Target, cysteine dioxygenase from Actinomycetota: MLSTPVFSGPTRPRSTSRSVSTLPTRLRPPDLLRITDQGASDVLEGRFDHLLPGGGLWPTDERWATRLHSDDDLDVWLISWVPERSTELHDHAGSLGALTVLSGSLLEYRWAGTELKERHLDAGDQAAFPLGWVHDVMHDPASNTTGPTLSVHAYSPPLTAMSYYEVTERATLRRTRSELTAEPEKATR

Starting minibinder: MPRSTAENVARFMAKRLRRQGLARSAEELDRIAAAAVRRVLRGFDDDSFPAFRREFRRLLRLLRRR

Folding the sequences together gives this model.
């Protein structure tokens, strides 16, 4: 159960959609949720210790991210979150995304058309991000946790760009910039 | 009282077990989480990630074996 690699084997879900012409390797949101759940378990079991800073100890004083897996259809990342930093409002361009929280808590603000809505994601919680999802994500300041928040994220296809936004006084989104980047959820503030 | 890394990981594992259908009730999930926390904390007094992972993995294997 817990020892199965998240990215290997013939049991990897198919990414094709029967209702829309898609690439044969495109993964769907339920697949991404399952992948992040397994990835968090694999991190816990030590499968990625060689990718963690400090010989397996989690840095507590700075934000970091490391890529756990990459192929033509999928990127998987482990991300740490420290207080007082956020990603700014952003999207994931043409990539679907998902996350599972391994430790700590995240606070998410999502654009809901006329306002931002907040969501708290505690250890073990999951979220999926369809195309067009615009959100700002940060360590939950209401979190009562001694260490940094850790989460595992998956994107399909692999992330290549993100656009950033701000909410105007008229309750609309205004794009402020776009970046070509493969690193998700960068803390910019 | 801040939640320790061990407690956070126990919560993650309980929710993962629920998603996989390995435990059938909220009571069973609470029992698994409580046992995991007690075992990890009894194994060491600090929040060293490698040590707690070793103890937590042992606990999960024991709980899955009947």
């Amino acid at each position: 159960m817990l020892s199965t690699p998240v990215f290997s084997g013939p049991t990897r879900p198919r990414s094709t959609s029967r209702s829309v012409s898609t690439l044969p390797t495109r993964l769907r949101p339920p697949d991404l949720l399952r992948i992040t759940d397994q990835g968090a378990s694999d991190v816990l079991e030590g499968r990625f210790d060689h990718l963690l800073p400090g010989g397996g100890l989690w840095p507590t004083d700075e934000r970091w991210a490391t890529r756990l897996h990459s192929d033509d259809d999928l990127d998987v990342w482990l991300i740490s979150w420290v207080p007082e930093r956020s990603t700014e409002l952003h999207d994931h361009a043409g990539s679907l995304g998902a996350l599972t929280v391994l430790s700590g808590s995240l606070l998410e603000y999502r654009w809901a058309g006329t306002e931002l809505k907040e969501r708290h994601l505690d250890a073990g919680d999951q979220a999926a991000f369809p195309l067009g999802w615009v959100h700002d994500v940060m360590h939950d300041p209401a979190s009562n946790t001694t260490g940094p928040t850790l989460s595992v994220h998956a994107y399909s296809p692999p992330l290549t760009a993100m656009s950033y936004y701000e909410v105007t006084e008229r309750a609309t989104l205004r794009r402020t910039r776009s970046e070509l980047t493969a690193e998700p959820e960068k803390a910019t503030r | 009282m801040p939640r320790s890394t061990a407690e956070n990981v126990a919560r993650f594992m309980a929710k993962r077990l629920r998603r996989q259908g390995l435990a059938r009730s909220a009571e069973e999930l609470d029992r698994i989480a409580a046992a995991a926390v007690r075992r990890v904390l009894r194994g060491f007094d600090d929040d060293s990630f490698p040590a707690f992972r070793r103890e937590f993995r042992r606990l999960l294997r024991l709980l899955r074996r009947r």

All structures and binding changes here are computed predictions, not measurements.

## Design 1

Problem: Assume Lys15Arg/Phe49Tyr is introduced into the starting binder, the first parent. Is binding predicted to drop?

Solution: Yes, it is predicted to drop. In binder helix 1, Arg15 keeps lysine's salt bridge to target Asp125. In helix 3, Phe49 lies against target Leu44, Leu52 and Trp58, whereas Tyr49 retains only Trp58. A hydroxyl may suit this hydrophobic patch poorly, though neither substitution is tested alone.

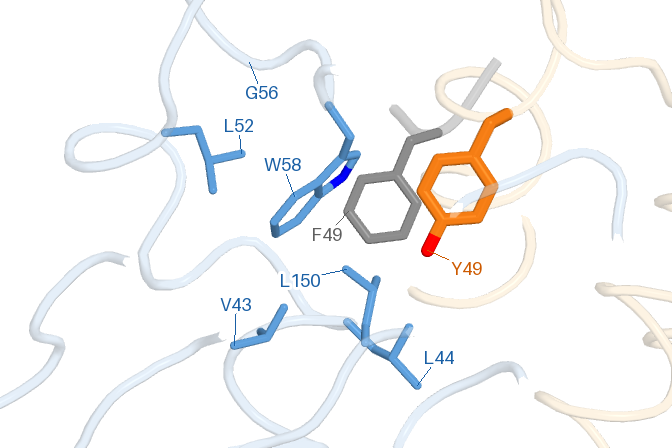
Phe49Tyr near target Leu44, Leu52 and Trp58, with the old side chain gray, the new one orange and target residues blue. In every panel, a dashed line is a polar contact in that particular model; the text goes by what most predictions agree on, which may be fewer bonds.

## Design 2

Problem: Is the Ser48Ala/Arg53Lys variant predicted to bind more strongly or more weakly than the parent?

Solution: Neither; it is about on par, and the parent stays. Binder loop position 48 makes no lasting contact either way. In helix 3, Lys53 loses arginine's contact with target Leu44 and salt bridge to target Asp49. The binder shifts, however, bringing its Ala36, Arg39 and Val40 against the target, which may compensate.

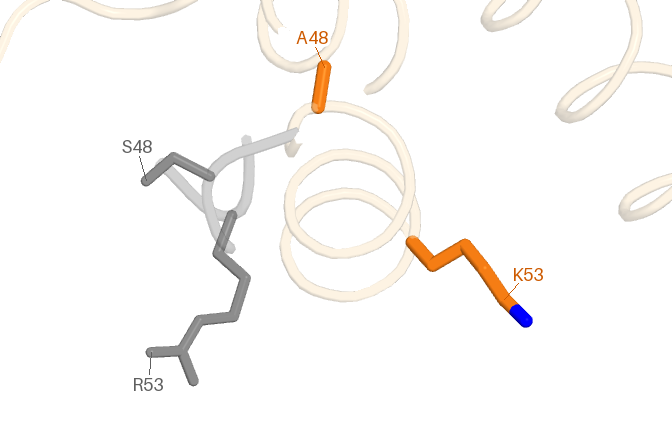
Ser48Ala/Arg53Lys, with the old binder overlaid on the new pose and no target residue near enough to draw.

## Design 3

Problem: Where does Glu55Gln/Leu60Arg land relative to the parent in predicted binding?

Solution: On par, so it is not kept. Neither helix 3 position engages the target consistently before or after, which probably explains why the added positive charge matters little.

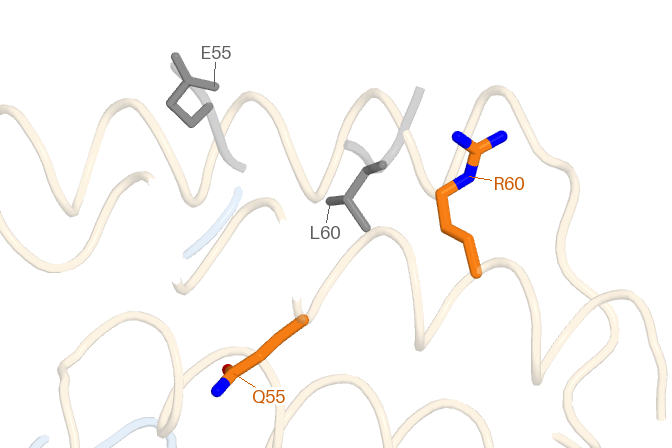
Glu55Gln/Leu60Arg, with the old binder superimposed on the new pose and no target residue in drawing range.

## Design 4

Problem: Indicate whether Thr5Ser/Ser48Thr raises, lowers or preserves predicted binding.

Solution: It roughly preserves it, and the parent stays. Binder position 5, in helix 1, only grazes target Thr146 with either side chain, and position 48 remains unengaged. The binder shifts, and Arg39 replaces Arg53 as the partner of target Asp49, perhaps an even trade.

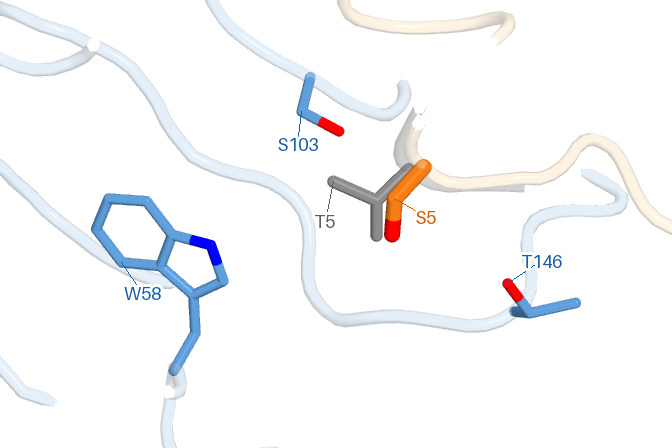
Thr5Ser with target Trp58, Ser103 and Thr146.

## Design 5

Problem: Could you tell me whether Asn8Glu/Phe52Met improves predicted affinity?

Solution: Yes, it improves greatly, and this design becomes the parent. In binder helix 3, Phe52 has no lasting contact, but Met52 reaches target Leu44, Ser103 and Pro148. Its flexible, nonpolar chain plausibly fits where a rigid ring cannot.

In helix 1, Glu8 keeps asparagine's hydrogen bond to the backbone of target Gly104 while giving up the one to target Thr145. Nearby, binder Arg11 and Lys15 gain salt bridges to target Asp122. Either substitution could drive the gain.

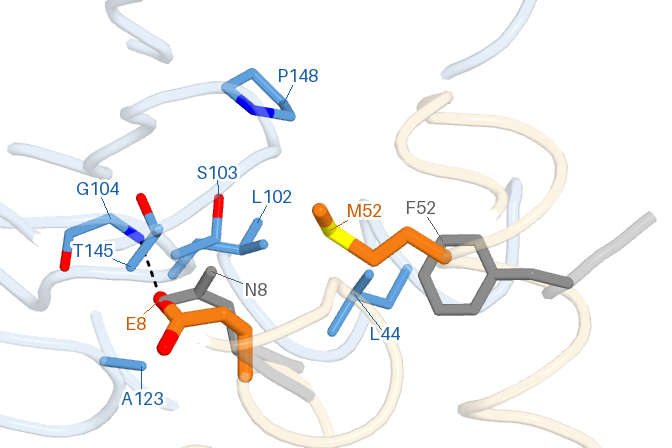
Asn8Glu/Phe52Met with target Leu44, Ser103, Gly104, Thr145 and Pro148.

## Design 6

Problem: Suppose the parent receives Met1Asn/Pro2Asp. Is binding predicted to drop?

Solution: Yes, sharply, so the parent stays. At the binder's N-terminus, Asn1 loses methionine's backbone hydrogen bond to target Asn144, and Asp2 loses proline's contact with target Thr145. Proline's rigidity may help hold this tail along the target loop.

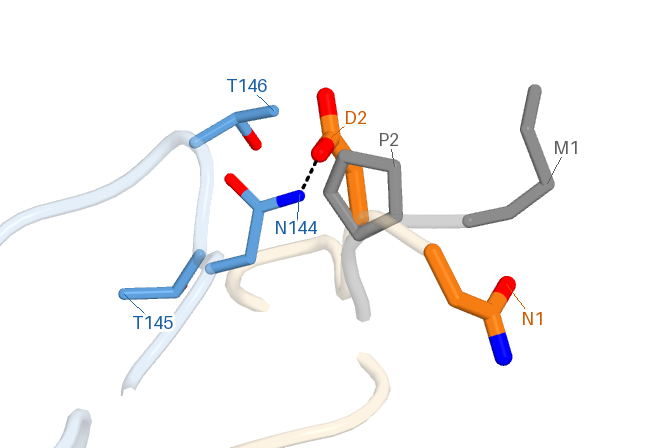
Met1Asn/Pro2Asp beside target Asn144, Thr145 and Thr146.

## Design 7

Problem: Is Glu8Leu/Phe56Tyr a stronger or weaker predicted binder than the parent?

Solution: Much weaker, and it is dropped. Leucine's side chain cannot hydrogen-bond, so binder position 8 loses its link to target Gly104, and the binder's tail also loses contacts. In helix 3, Tyr56 keeps phenylalanine's contacts with target Ser41, Leu44 and Glu45 and adds a hydrogen bond to Ser41. Leu8 is therefore the likelier cause.

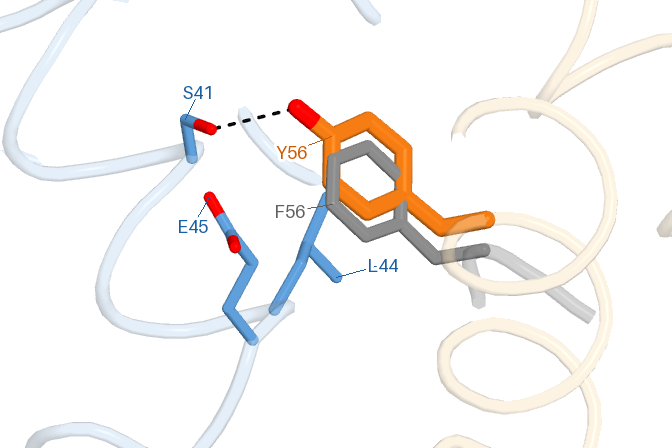
Phe56Tyr with target Ser41, Leu44 and Glu45.

## Design 8

Problem: Where do the predictions place Glu8Asp/Arg11Val relative to the parent?

Solution: Far below it, so the parent stays. The shorter binder Asp8 still bonds to target Gly104 but leaves target Thr145. In the same helix, Val11 touches target Ala123 but cannot replace arginine's salt bridge to target Asp122, and binder Lys15 loses its bridge there too. Weaker charge pairing is a plausible explanation.

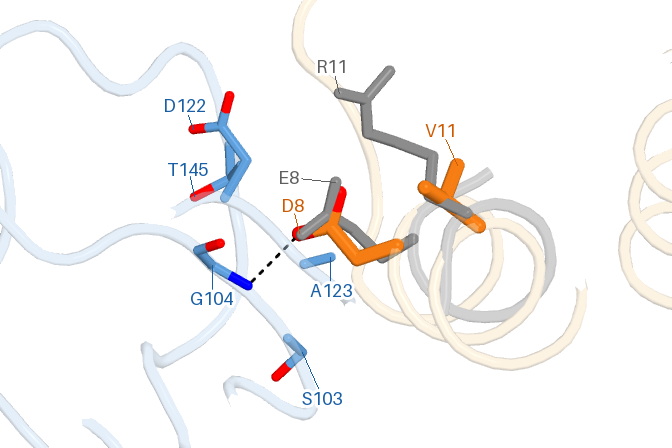
Glu8Asp/Arg11Val near target Gly104, Asp122, Ala123 and Thr145.

## Design 9

Problem: Indicate whether Arg53Lys/Phe56Tyr is predicted to raise, lower or preserve binding.

Solution: It raises it, and this design becomes the parent. Here binder Lys53 keeps arginine's contact with target Leu44 and salt bridge to target Asp49, and also lies closely against that aspartate. Binder Tyr56 again adds a hydrogen bond to target Ser41 while preserving the ring's contacts. Both may contribute, and the result strengthens the case against Leu8 in design 7.

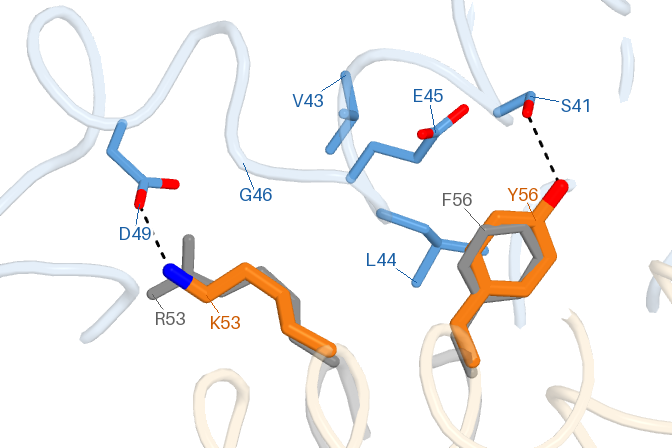
Arg53Lys/Phe56Tyr with target Ser41, Leu44, Glu45 and Asp49.

## Design 10

Problem: Would you say that Asp46Glu/Ser48Ala improves predicted affinity?

Solution: No, it falls steeply, and the parent stays. In the binder loop before helix 3, position 46 remains unengaged and Ala48 gains contact with target Pro148. Binder Lys53 sits less closely against target Asp49, but the contacts hardly explain so large a loss. Aspartate and serine often stabilize turns, so loop shape may matter.

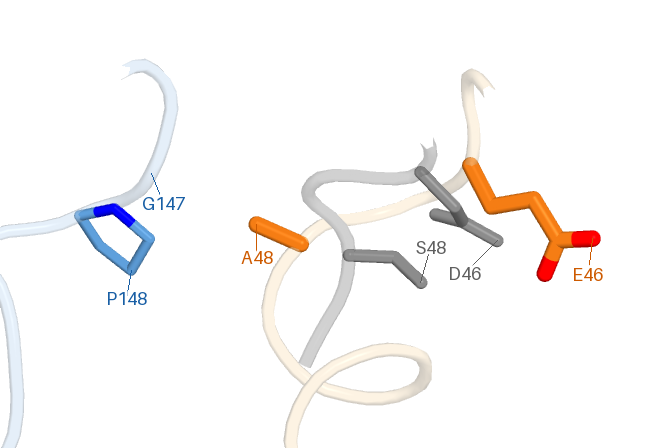
Asp46Glu/Ser48Ala near target Gly147 and Pro148.

## Design 11

Problem: Assume Arg39Glu/Ser48Ala is introduced. Is binding predicted to drop?

Solution: Yes, it is, and the parent stays. Binder position 39, in helix 2, has no lasting contact with either charge, and Ala48 only brushes target residues 146 to 148. Binder Asp47 leaves target Thr146 and binder Arg3 loses its bridge to target Asp122, suggesting an indirect effect.

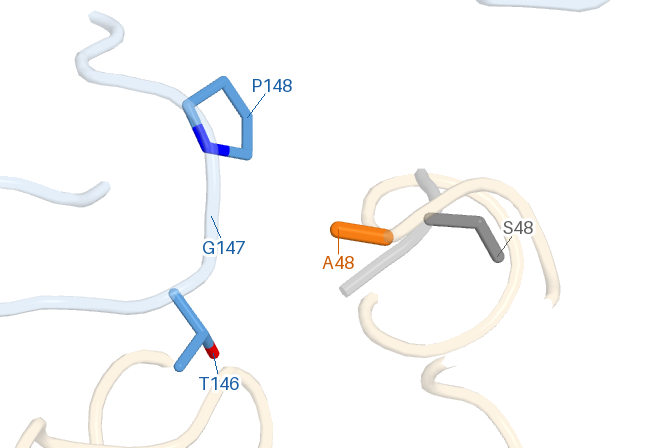
Ser48Ala beside target Thr146, Gly147 and Pro148.

## Design 12

Problem: Is Ala14His/Ser48Ala expected to bind more strongly or more weakly than the parent?

Solution: More weakly, so it is dropped. Neither binder position engages the target, yet binder Arg3 and Lys15 lose their bridges to target Asp122. Histidine may support helix 1 less well than alanine. Ala48 is also suspect after three losses on this parent, although it is never tested alone and design 2 stays level with it.

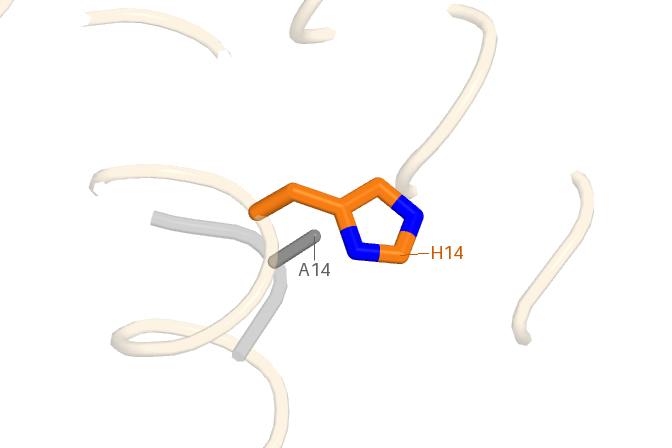
Ala14His, with no target residue close enough to show.

## Design 13

Problem: Where does Met1Pro/Pro50Glu fall against the parent in predicted binding?

Solution: About level, and it is not kept. Binder Pro1 loses the backbone hydrogen bond to target Asn144. In helix 3, Glu50 trades proline's faint contact with target Gly55 for a place near the like-charged target Asp49. Neither change appears costly, which points toward Pro2Asp as the larger problem in design 6.

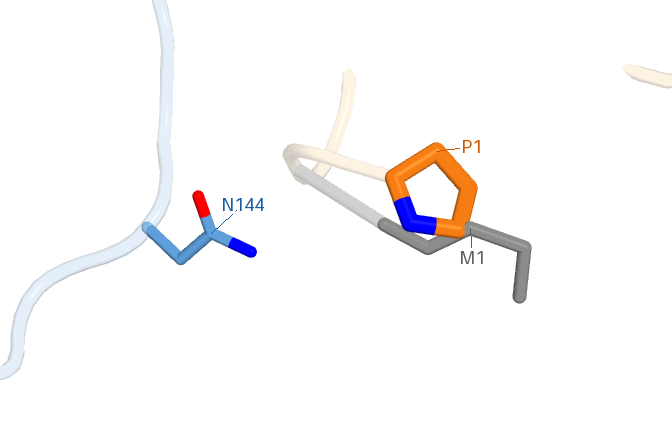
Met1Pro beside target Asn144.

## Design 14

Problem: Indicate whether Met52Phe/Tyr56Phe raises, lowers or preserves computed binding.

Solution: It lowers it greatly, and the parent stays. Both binder positions revert to their starting residues. Phe52 loses target Pro148 and only skims target Leu44, while Phe56 keeps Leu44 but loses target Ser41 and Glu45. This supports Met52 and Tyr56 as a pair without separating their contributions.

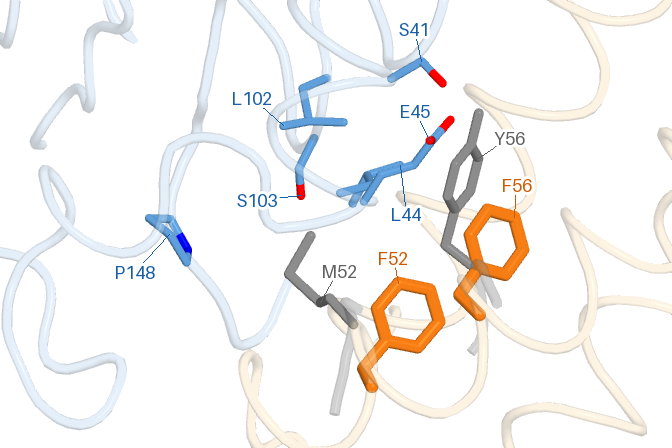
Met52Phe/Tyr56Phe with target Ser41, Leu44, Glu45 and Pro148.

## Design 15

Problem: Please tell me whether Phe12Ser/Arg19Lys improves predicted affinity.

Solution: No, it drops heavily, and the parent stays. In binder helix 1, Phe12 covers target Ala40, Ser41, Leu44, Thr100 and Gly124. Ser12 gives these up for a hydrogen bond to the backbone of target Leu102 and contact with Ala123, probably poor compensation for a buried ring. Binder Lys19 keeps the bridge to target Asp37 but swaps arginine's hydrogen bond to target Gly124 for one to Gln126, and may share the blame.

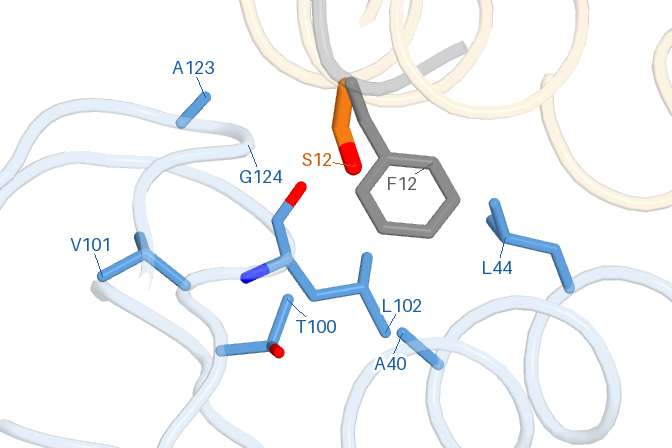
Phe12Ser near target Ala40, Leu44, Thr100, Leu102 and Gly124.

## What the predictions favor

The best is design 9, carrying Asn8Glu/Phe52Met/Arg53Lys/Phe56Tyr and predicted to bind far better than the starting binder.

Final sequence: MPRSTAEEVARFMAKRLRRQGLARSAEELDRIAAAAVRRVLRGFDDDSFPAMKREYRRLLRLLRRR

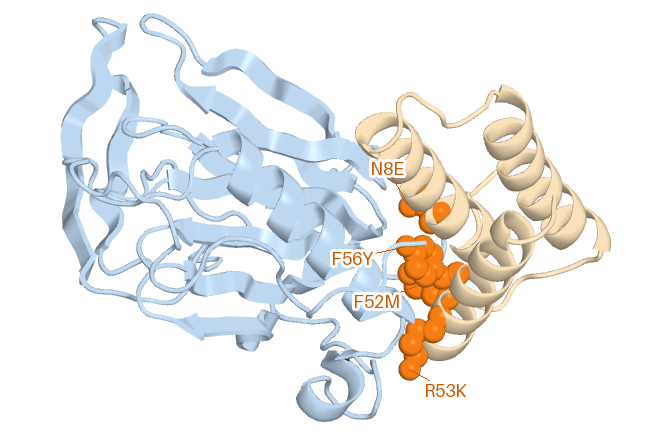
The final complex, with the target pale blue, the binder pale orange and side chains that differ from the start as orange spheres.

Because the substitutions come in pairs, preferences at single positions are inferences. The predictions favor hydrophobic cover on and around target Leu44: binder Phe12, Phe49, a flexible Met52, and Tyr56, whose hydroxyl also reaches target Ser41.

Around that core, they favor positive side chains facing the target's aspartates: binder Arg3, Arg11 and Lys15 at Asp122, Lys15 also at Asp125, Arg16 and Arg19 at Asp37, and Lys53 at Asp49. Binder position 8 appears to need a polar group for the backbone of target Gly104, with glutamate in the best design, while binder Pro2 suits the target's 144 to 146 loop.

On the binder, they argue against a small polar residue at 12, a hydroxyl at 49, phenylalanine at 52, nonpolar residues at 8 or 11, and aspartate at 2. Changes at binder Asp46 and Ser48 also call for caution, even though neither holds the target directly.